The starting design is a nanobody that sits against the strands and neighbouring loops of a C2 domain-containing protein from Salmoninae.

Target sequence: MGEIKVALKKEVKQEGDQLILEVLQCRNITYKFKSPDHLPDLYVKLYVVNVATQKRIIKKKTRVCRHDREPSFNETFRFSLNPTGHSLQLFLVSNGGKFMKKTLIGEAYIWLDKVDMRKRVVSWHKLLVSSTHNQS

Starting nanobody: QVQLVESGGGLVQAGGSLRLSCAASGFTISGRIAAWYRQAPGKEREWVAAISPDGSYTKYADSVKGRFTISRDNAKNTVYLQMNSLKPEDTAVYYCYVLTFGGYWGQGTQVTVSA

Predicted structure:
Amino acid sequence: MGEIKVALKKEVKQEGDQLILEVLQCRNITYKFKSPDHLPDLYVKLYVVNVATQKRIIKKKTRVCRHDREPSFNETFRFSLNPTGHSLQLFLVSNGGKFMKKTLIGEAYIWLDKVDMRKRVVSWHKLLVSSTHNQS
Amino acid sequence: QVQLVESGGGLVQAGGSLRLSCAASGFTISGRIAAWYRQAPGKEREWVAAISPDGSYTKYADSVKGRFTISRDNAKNTVYLQMNSLKPEDTAVYYCYVLTFGGYWGQGTQVTVSA
């Protein structure tokens, strides 16, 4: 379904730890839009989730990248939290316009315990087919 | 219709073993974080174990480390919990959870460990 590129870093500050997330870009989006020439308006909706409780403790979204099948968002989000025990959920969403419903294109999941964030780590993650789109 | 169905629960003597299974239908678990939780009567639901999308990283609650093993078979769309050296305090309803857009919970399977 494509890939999403993110960067992750943990910064230790006097007021506490910060998780820094950069949502960079997507590539190889294979979702079947209305036509092969359709240029979608795309954004990323994201959640930080506590794994033990499964509660979504933070919700953010990027700006919309208009008319682009390979969007570059390059947005930075800063959160005051210790990333240990948390996961990041990323959802690529097509904004179908004023008169059309939003469509969940793909999903990516990152378990933050798995990432050594002492330095900025840049990685591509697979966008999974949405469970709500398996039966179109 | 998305569904998670737990199985493998039952009554077992202390020191015994059980293997729980969680079969997913209507969506694919490959690439998603999966976890097990449990809830004893009169207590809050507590996390037991979690497994990374590709199965390469696992994490356990301290109370079950060394005794329980979470695993997954993405080809069978199934998550497992192997429970060894069971204790009466492990008695609970065990719930499977898979992280998706809305989050999916199974209906639970009862595990009862007798002294």
């Amino acid at each position: 379904m494509g890939e999403i590129k993110v960067a992750l870093k943990k910064e230790v500050k006097q007021e506490g730890d910060q998780l820094i997330l950069e949502v960079l870009q997507c590539r190889n989006i294979t979702y079947k839009f209305k036509s092969p020439d359709h240029l979608p308006d795309l954004y990323v909706k994201l959640y930080v989730v506590n794994v033990a409780t499964q509660k979504r403790i933070i919700k953010k979204k990027t700006r919309v990248c208009r008319h682009d099948r390979e969007p570059s968002f390059n947005e930075t989000f800063r959160f005051s939290l210790n990333p240990t025990g948390h996961s990041l959920q990323l959802f690529l969403v097509s904004n179908g316009g004023k008169f059309m419903k939003k469509t969940l294109i793909g999903e990516a999941y990152i378990w933050l315990d798995k990432v050594d964030m002492r330095k900025r780590v840049v990685s591509w993650h697979k966008l999974l087919v949405s469970s709500t789109h398996n039966q179109s | 219709q998305v569904q998670l169905v737990e199985s493998g629960g039952g009554l077992v003597q202390a020191g015994g073993s059980l293997r729980l299974s969680c079969a997913a239908s209507g969506f694919t678990i490959s690439g998603r974080i999966a976890a097990w939780y449990r809830q004893a009567p009169g207590k809050e639901r507590e996390w037991v174990a979690a497994i990374s999308p590709d199965g390469s990283y696992t994490k356990y609650a301290d109370s079950v480390k060394g005794r329980f093993t979470i695993s997954r078979d993405n080809a069978k769309n199934t998550v497992y919990l192997q429970m060894n050296s069971l204790k009466p305090e492990d008695t609970a309803v065990y719930y499977c959870y898979v992280l998706t857009f809305g989050g999916y919970w199974g209906q639970g399977t009862q595990v009862t460990v007798s002294a």

All structures and binding effects here are inferred by computation, not measured. Numbering is sequential along each chain and follows no antibody scheme.

The binder's CDR1 and CDR2 loops gather around target Trp111, CDR3 lies against target Gln89, Phe91 and Tyr109, and the framework meets the target loop around Ala52. Each design below applies one or more swaps to the template, meaning the best design so far.

## Design 1: Tyr57Thr

Bearing Tyr57Thr, the binder is predicted to bind far less strongly than the template. Its CDR2 tyrosine rests against target Trp111, Asp113 and Lys114, whereas the variant cannot be placed reliably. Threonine branches close to the backbone and may fit this loop poorly.

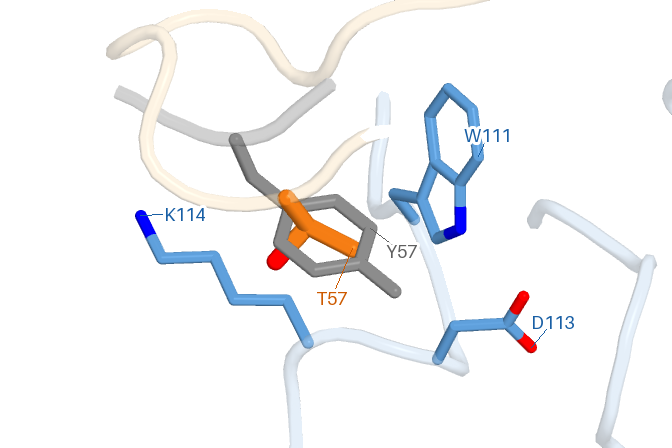
Tyr57Thr beside target Trp111, Asp113 and Lys114, with the old side chain gray, the new one orange and target residues blue. In every panel, a dashed line is a polar contact in that particular model; the text counts only contacts that most of the models share.

## Design 2: Ser30Gly/Gly31Lys

Predicted affinity following Ser30Gly/Gly31Lys turns out much lower. Both original CDR1 residues graze target Leu128, and Gly31 also brushes target Tyr109. No dependable complex emerges afterwards. Lysine may crowd a spot suited to glycine, but the swaps are not tested separately.

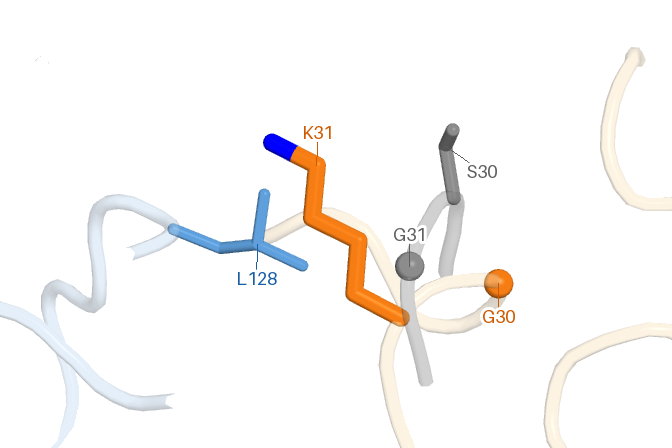
Ser30Gly/Gly31Lys near target Leu128.

## Design 3: Arg32Asn

The Arg32Asn variant looks, in prediction, like a far worse binder than the template. In CDR1, Arg32 forms a salt bridge with target Glu107, lies against Tyr109 and Leu128, and hydrogen-bonds to the backbone of Val129. Short, neutral asparagine probably cannot span this network, and the variant's placement is uncertain.

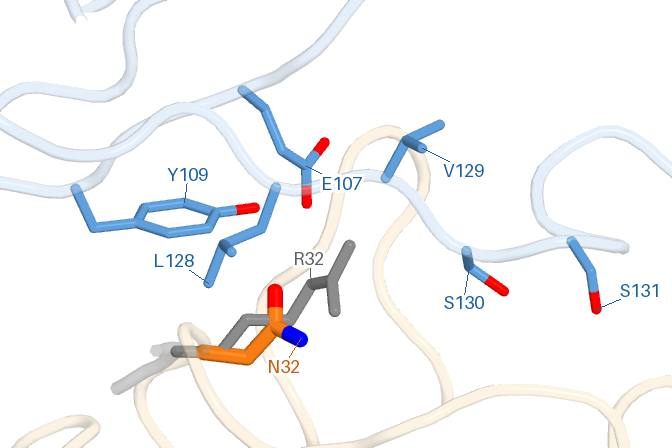
Arg32Asn among target Glu107, Tyr109, Leu128 and Val129.

## Design 4: Ala50Phe/Ser52Tyr

With Ala50Phe/Ser52Tyr, the binder is expected to hold the target much less strongly. Both small CDR2 residues fit against target Trp111, and their aromatic replacements yield no convincing arrangement. Crowding is a likely cause, from either ring or both.

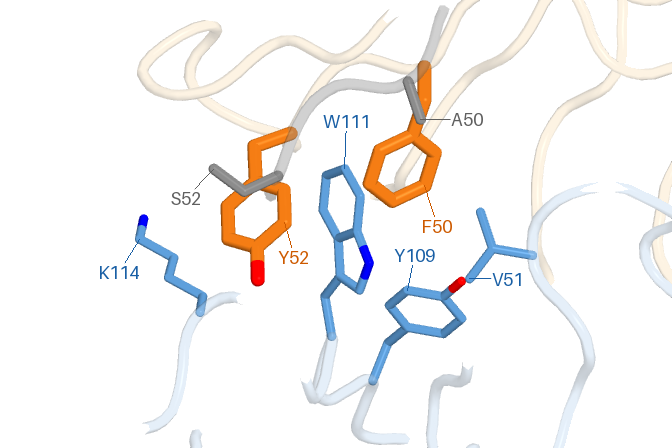
Ala50Phe/Ser52Tyr with target Val51, Tyr109, Trp111 and Lys114.

## Design 5: Phe101Ala

Computed affinity following Phe101Ala is higher, and this design becomes the template. In CDR3, Phe101 leans on target Phe91 and Leu104 while its backbone hydrogen-bonds to target Arg56 and Tyr109. Alanine keeps all but the Leu104 contact. Nearby, binder Leu99 loses its packing against target Gln89, while binder Thr100 gains a backbone hydrogen bond to that residue. The smaller side chain may let the loop's backbone settle more favorably.

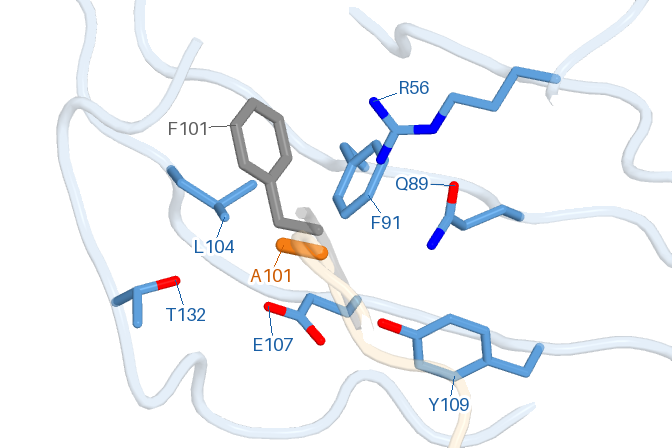
Phe101Ala with target Arg56, Gln89, Phe91, Leu104 and Tyr109.

## Design 6: Arg32Lys

The Arg32Lys variant is modelled as a far worse binder than the template. Arginine's links to target Glu107, Tyr109, Leu128 and Val129 give way to an ill-defined complex. Lysine keeps the positive charge, so the site appears to need arginine's reach or its flat, hydrogen-bonding guanidinium group as well.

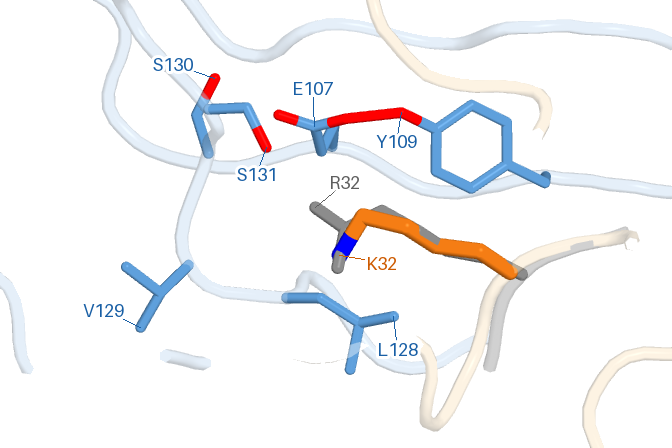
Arg32Lys among target Glu107, Tyr109, Leu128 and Val129.

## Design 7: Ser52Phe

Carrying Ser52Phe, the binder is predicted to bind far more weakly. Serine nestles against target Trp111, but with phenylalanine no trustworthy binding mode appears. A ring at position 52 is thus disruptive on its own, probably for lack of room.

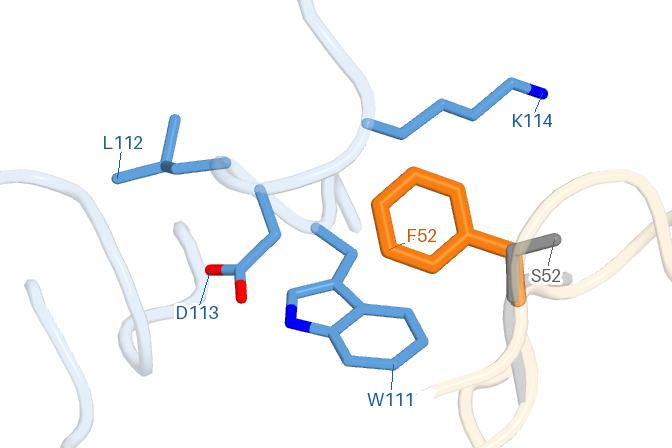
Ser52Phe laid onto the template's pose, near target Trp111, Asp113 and Lys114.

## Design 8: Tyr97Ala

Predicted affinity after Tyr97Ala is about unchanged, and the template keeps its tyrosine. This residue at the base of CDR3 packs against target Gln54 and hydrogen-bonds to it, whereas alanine hardly reaches it. Binder Tyr37, Leu99 and Trp105 now close around Gln54, which may compensate, although binder Thr100 loses its bond to target Gln89.

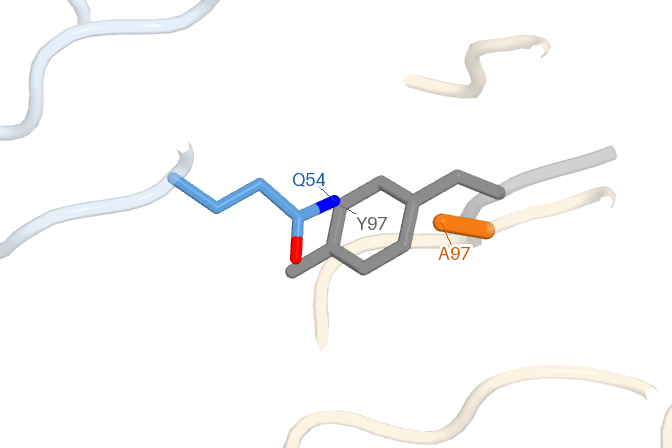
Tyr97Ala beside target Gln54.

## Design 9: Lys59Thr

The Lys59Thr variant looks like a worse binder than the template in the computation. In CDR2, Lys59 lies along target Trp111 and forms a salt bridge with target Asp113. Threonine preserves the packing but loses the charge pairing, which plausibly explains the decline despite a new backbone hydrogen bond from binder Leu99 to target Tyr109.

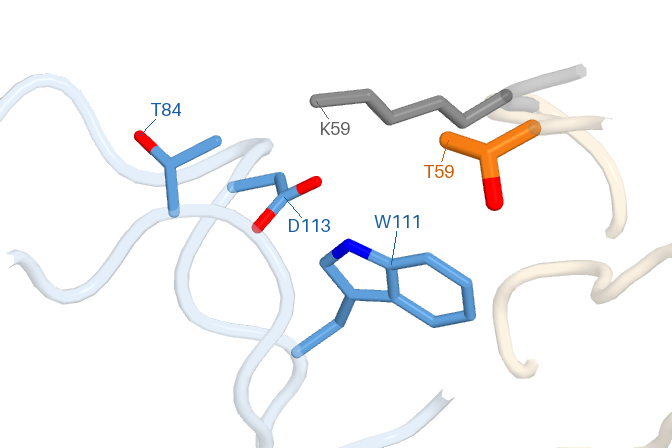
Lys59Thr with target Thr84, Trp111 and Asp113.

## Design 10: Ile51Val

Bearing Ile51Val, the binder has much the same predicted strength, so the swap is not kept. Either side chain at this CDR2 position only skims target Trp111, which may be why trimming it matters little. The hydrogen bond from binder Tyr104 to target Ser131 disappears at no evident cost.

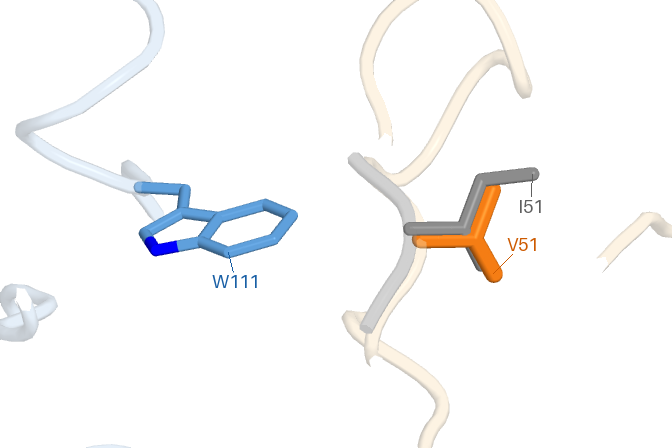
Ile51Val near target Trp111.

## Design 11: Ile33Lys

Modelled affinity following Ile33Lys turns out far lower. In CDR1, Ile33 presses a hydrophobic surface against target Trp111, and the lysine variant finds no well-supported position. Burying a charge there without a partner is probably costly.

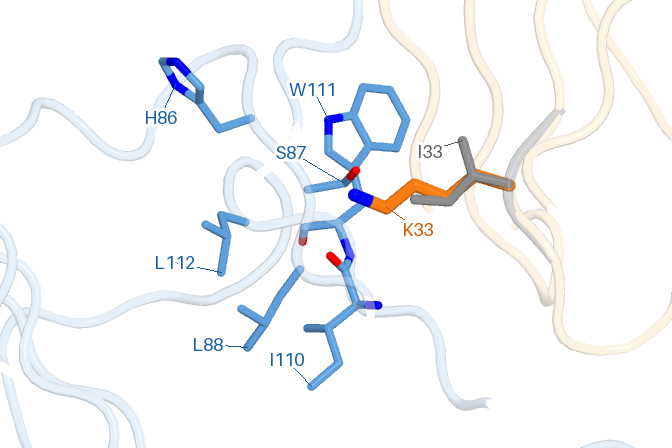
Ile33Lys laid onto the template's pose, near target Ser87, Ile110 and Trp111.

## Design 12: Ser30Gly/Gly102Glu

The Ser30Gly/Gly102Glu variant is predicted to be a better binder, and both swaps join the template. Binder position 30 grazes target Leu128 before and after. In CDR3, Gly102 has no lasting target contact, whereas glutamate rests against target Thr132. Elsewhere, binder Tyr37 gains packing against target Gln54, while binder Tyr97 and Tyr104 lose their hydrogen bonds to the target.

The Thr132 contact may help, but neither swap can be credited alone. That Gly30 is tolerated here does point to Gly31Lys as the likelier problem in design 2.

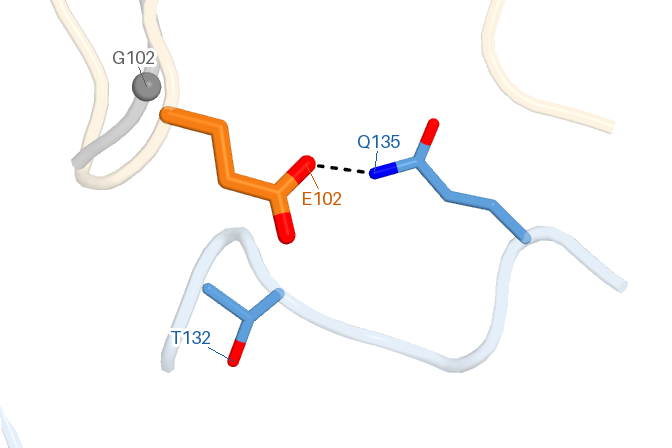
Gly102Glu with target Thr132 and Gln135.

## Design 13: Tyr57Gly

With Tyr57Gly, the binder is expected to bind more strongly, making this the new template. Glycine gives up tyrosine's packing against target Trp111, Asp113 and Lys114, retaining only a faint touch on Trp111, while binder Lys59 gains contact with target Gly85.

The ring is therefore dispensable in this template. Glycine may allow a loop shape that threonine resists, although design 1 has a different template and the contacts alone do not explain the contrast.

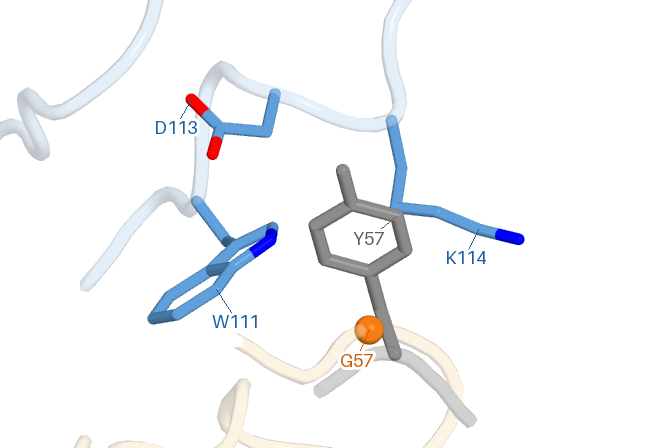
Tyr57Gly beside target Trp111, Asp113 and Lys114.

## Design 14: Tyr104Pro

Computed affinity after Tyr104Pro is lower. In the template, this CDR3 tyrosine only brushes target Ser131, and proline makes no persistent contact. Distant contacts shift too: binder Tyr97 leaves target Gln54, and binder Lys59 trades target Gly85 for Val51. Proline's constrained backbone may distort CDR3 and alter how the nanobody sits.

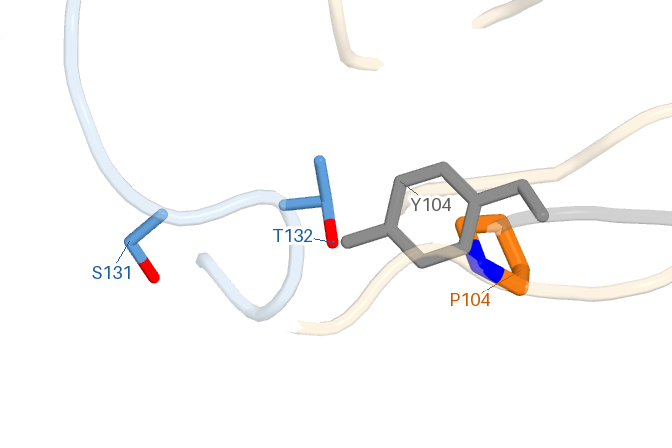
Tyr104Pro near target Ser131 and Thr132.

## Design 15: Thr28Ser/Thr58Ser

As modelled, the Thr28Ser/Thr58Ser variant looks neither better nor worse than the template, which stays as it is. Position 28 in CDR1 has no stable target contact with either residue, and position 58 in CDR2 remains at the fringe of target Trp111. Each swap removes a methyl group that seems to contribute little.

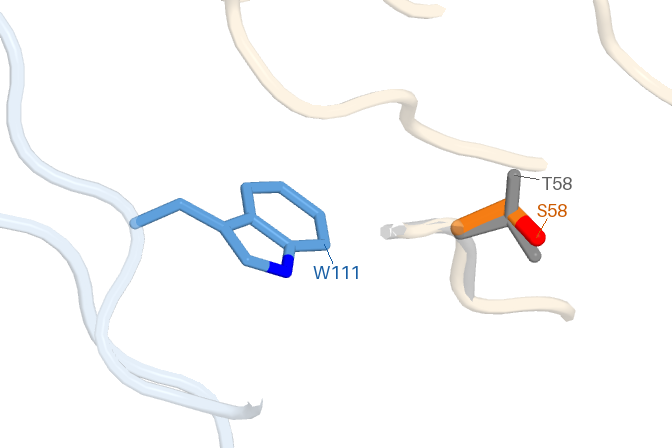
Thr58Ser, from the paired swap, near target Trp111.

## Design 16: Thr58Ser

Bearing Thr58Ser alone, the binder has essentially unchanged predicted strength, and the swap is not carried forward. Serine, like threonine, scarcely meets target Trp111. This suggests that design 15 hides no opposing effects between its swaps.

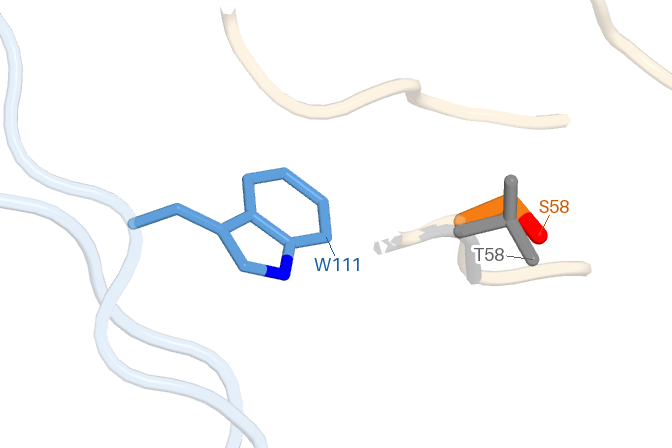
Thr58Ser alone, near target Trp111.

## The final design

The best design overall is design 13, which carries Ser30Gly/Tyr57Gly/Phe101Ala/Gly102Glu. It is predicted to bind far better than the starting nanobody, and its interface is modelled with confidence.

Final sequence: QVQLVESGGGLVQAGGSLRLSCAASGFTIGGRIAAWYRQAPGKEREWVAAISPDGSGTKYADSVKGRFTISRDNAKNTVYLQMNSLKPEDTAVYYCYVLTAEGYWGQGTQVTVSA

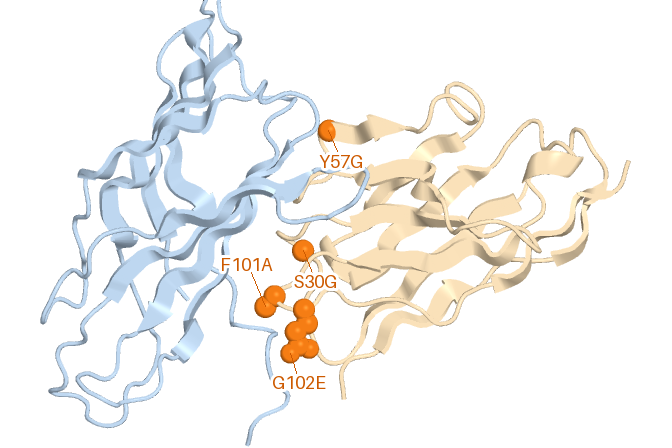
The whole final complex, with the target pale blue, the binder pale orange and side chains that differ from the start as orange spheres.

## What this target wants

The predictions favor a binder that fits closely around target Trp111, with hydrophobic Ile33 and small residues at positions 50 and 52. They also favor positive partners for the target's acidic residues: Lys59 for Asp113, and specifically arginine at position 32 for Glu107. In the final model, binder Tyr37 and Trp47 hold target Ala52, and binder Leu99 covers target Val49, Gln89 and Tyr109, although no swap tests these positions.

Smaller side chains are favored at binder positions 57 and 101, as glycine and alanine respectively, with the CDR3 backbone supplying hydrogen bonds to target Arg56 and Gln89. Binder Gly30 and Glu102 are supported only as a pair. Positions 28, 51 and 58 tolerate conservative swaps, and position 97 accepts alanine.

The predictions argue against replacing binder Arg32, even with lysine, and against removing the charge at 59. They also disfavor lysine at 33 and probably at 31, an aromatic ring at 52, threonine at 57 and proline at 104.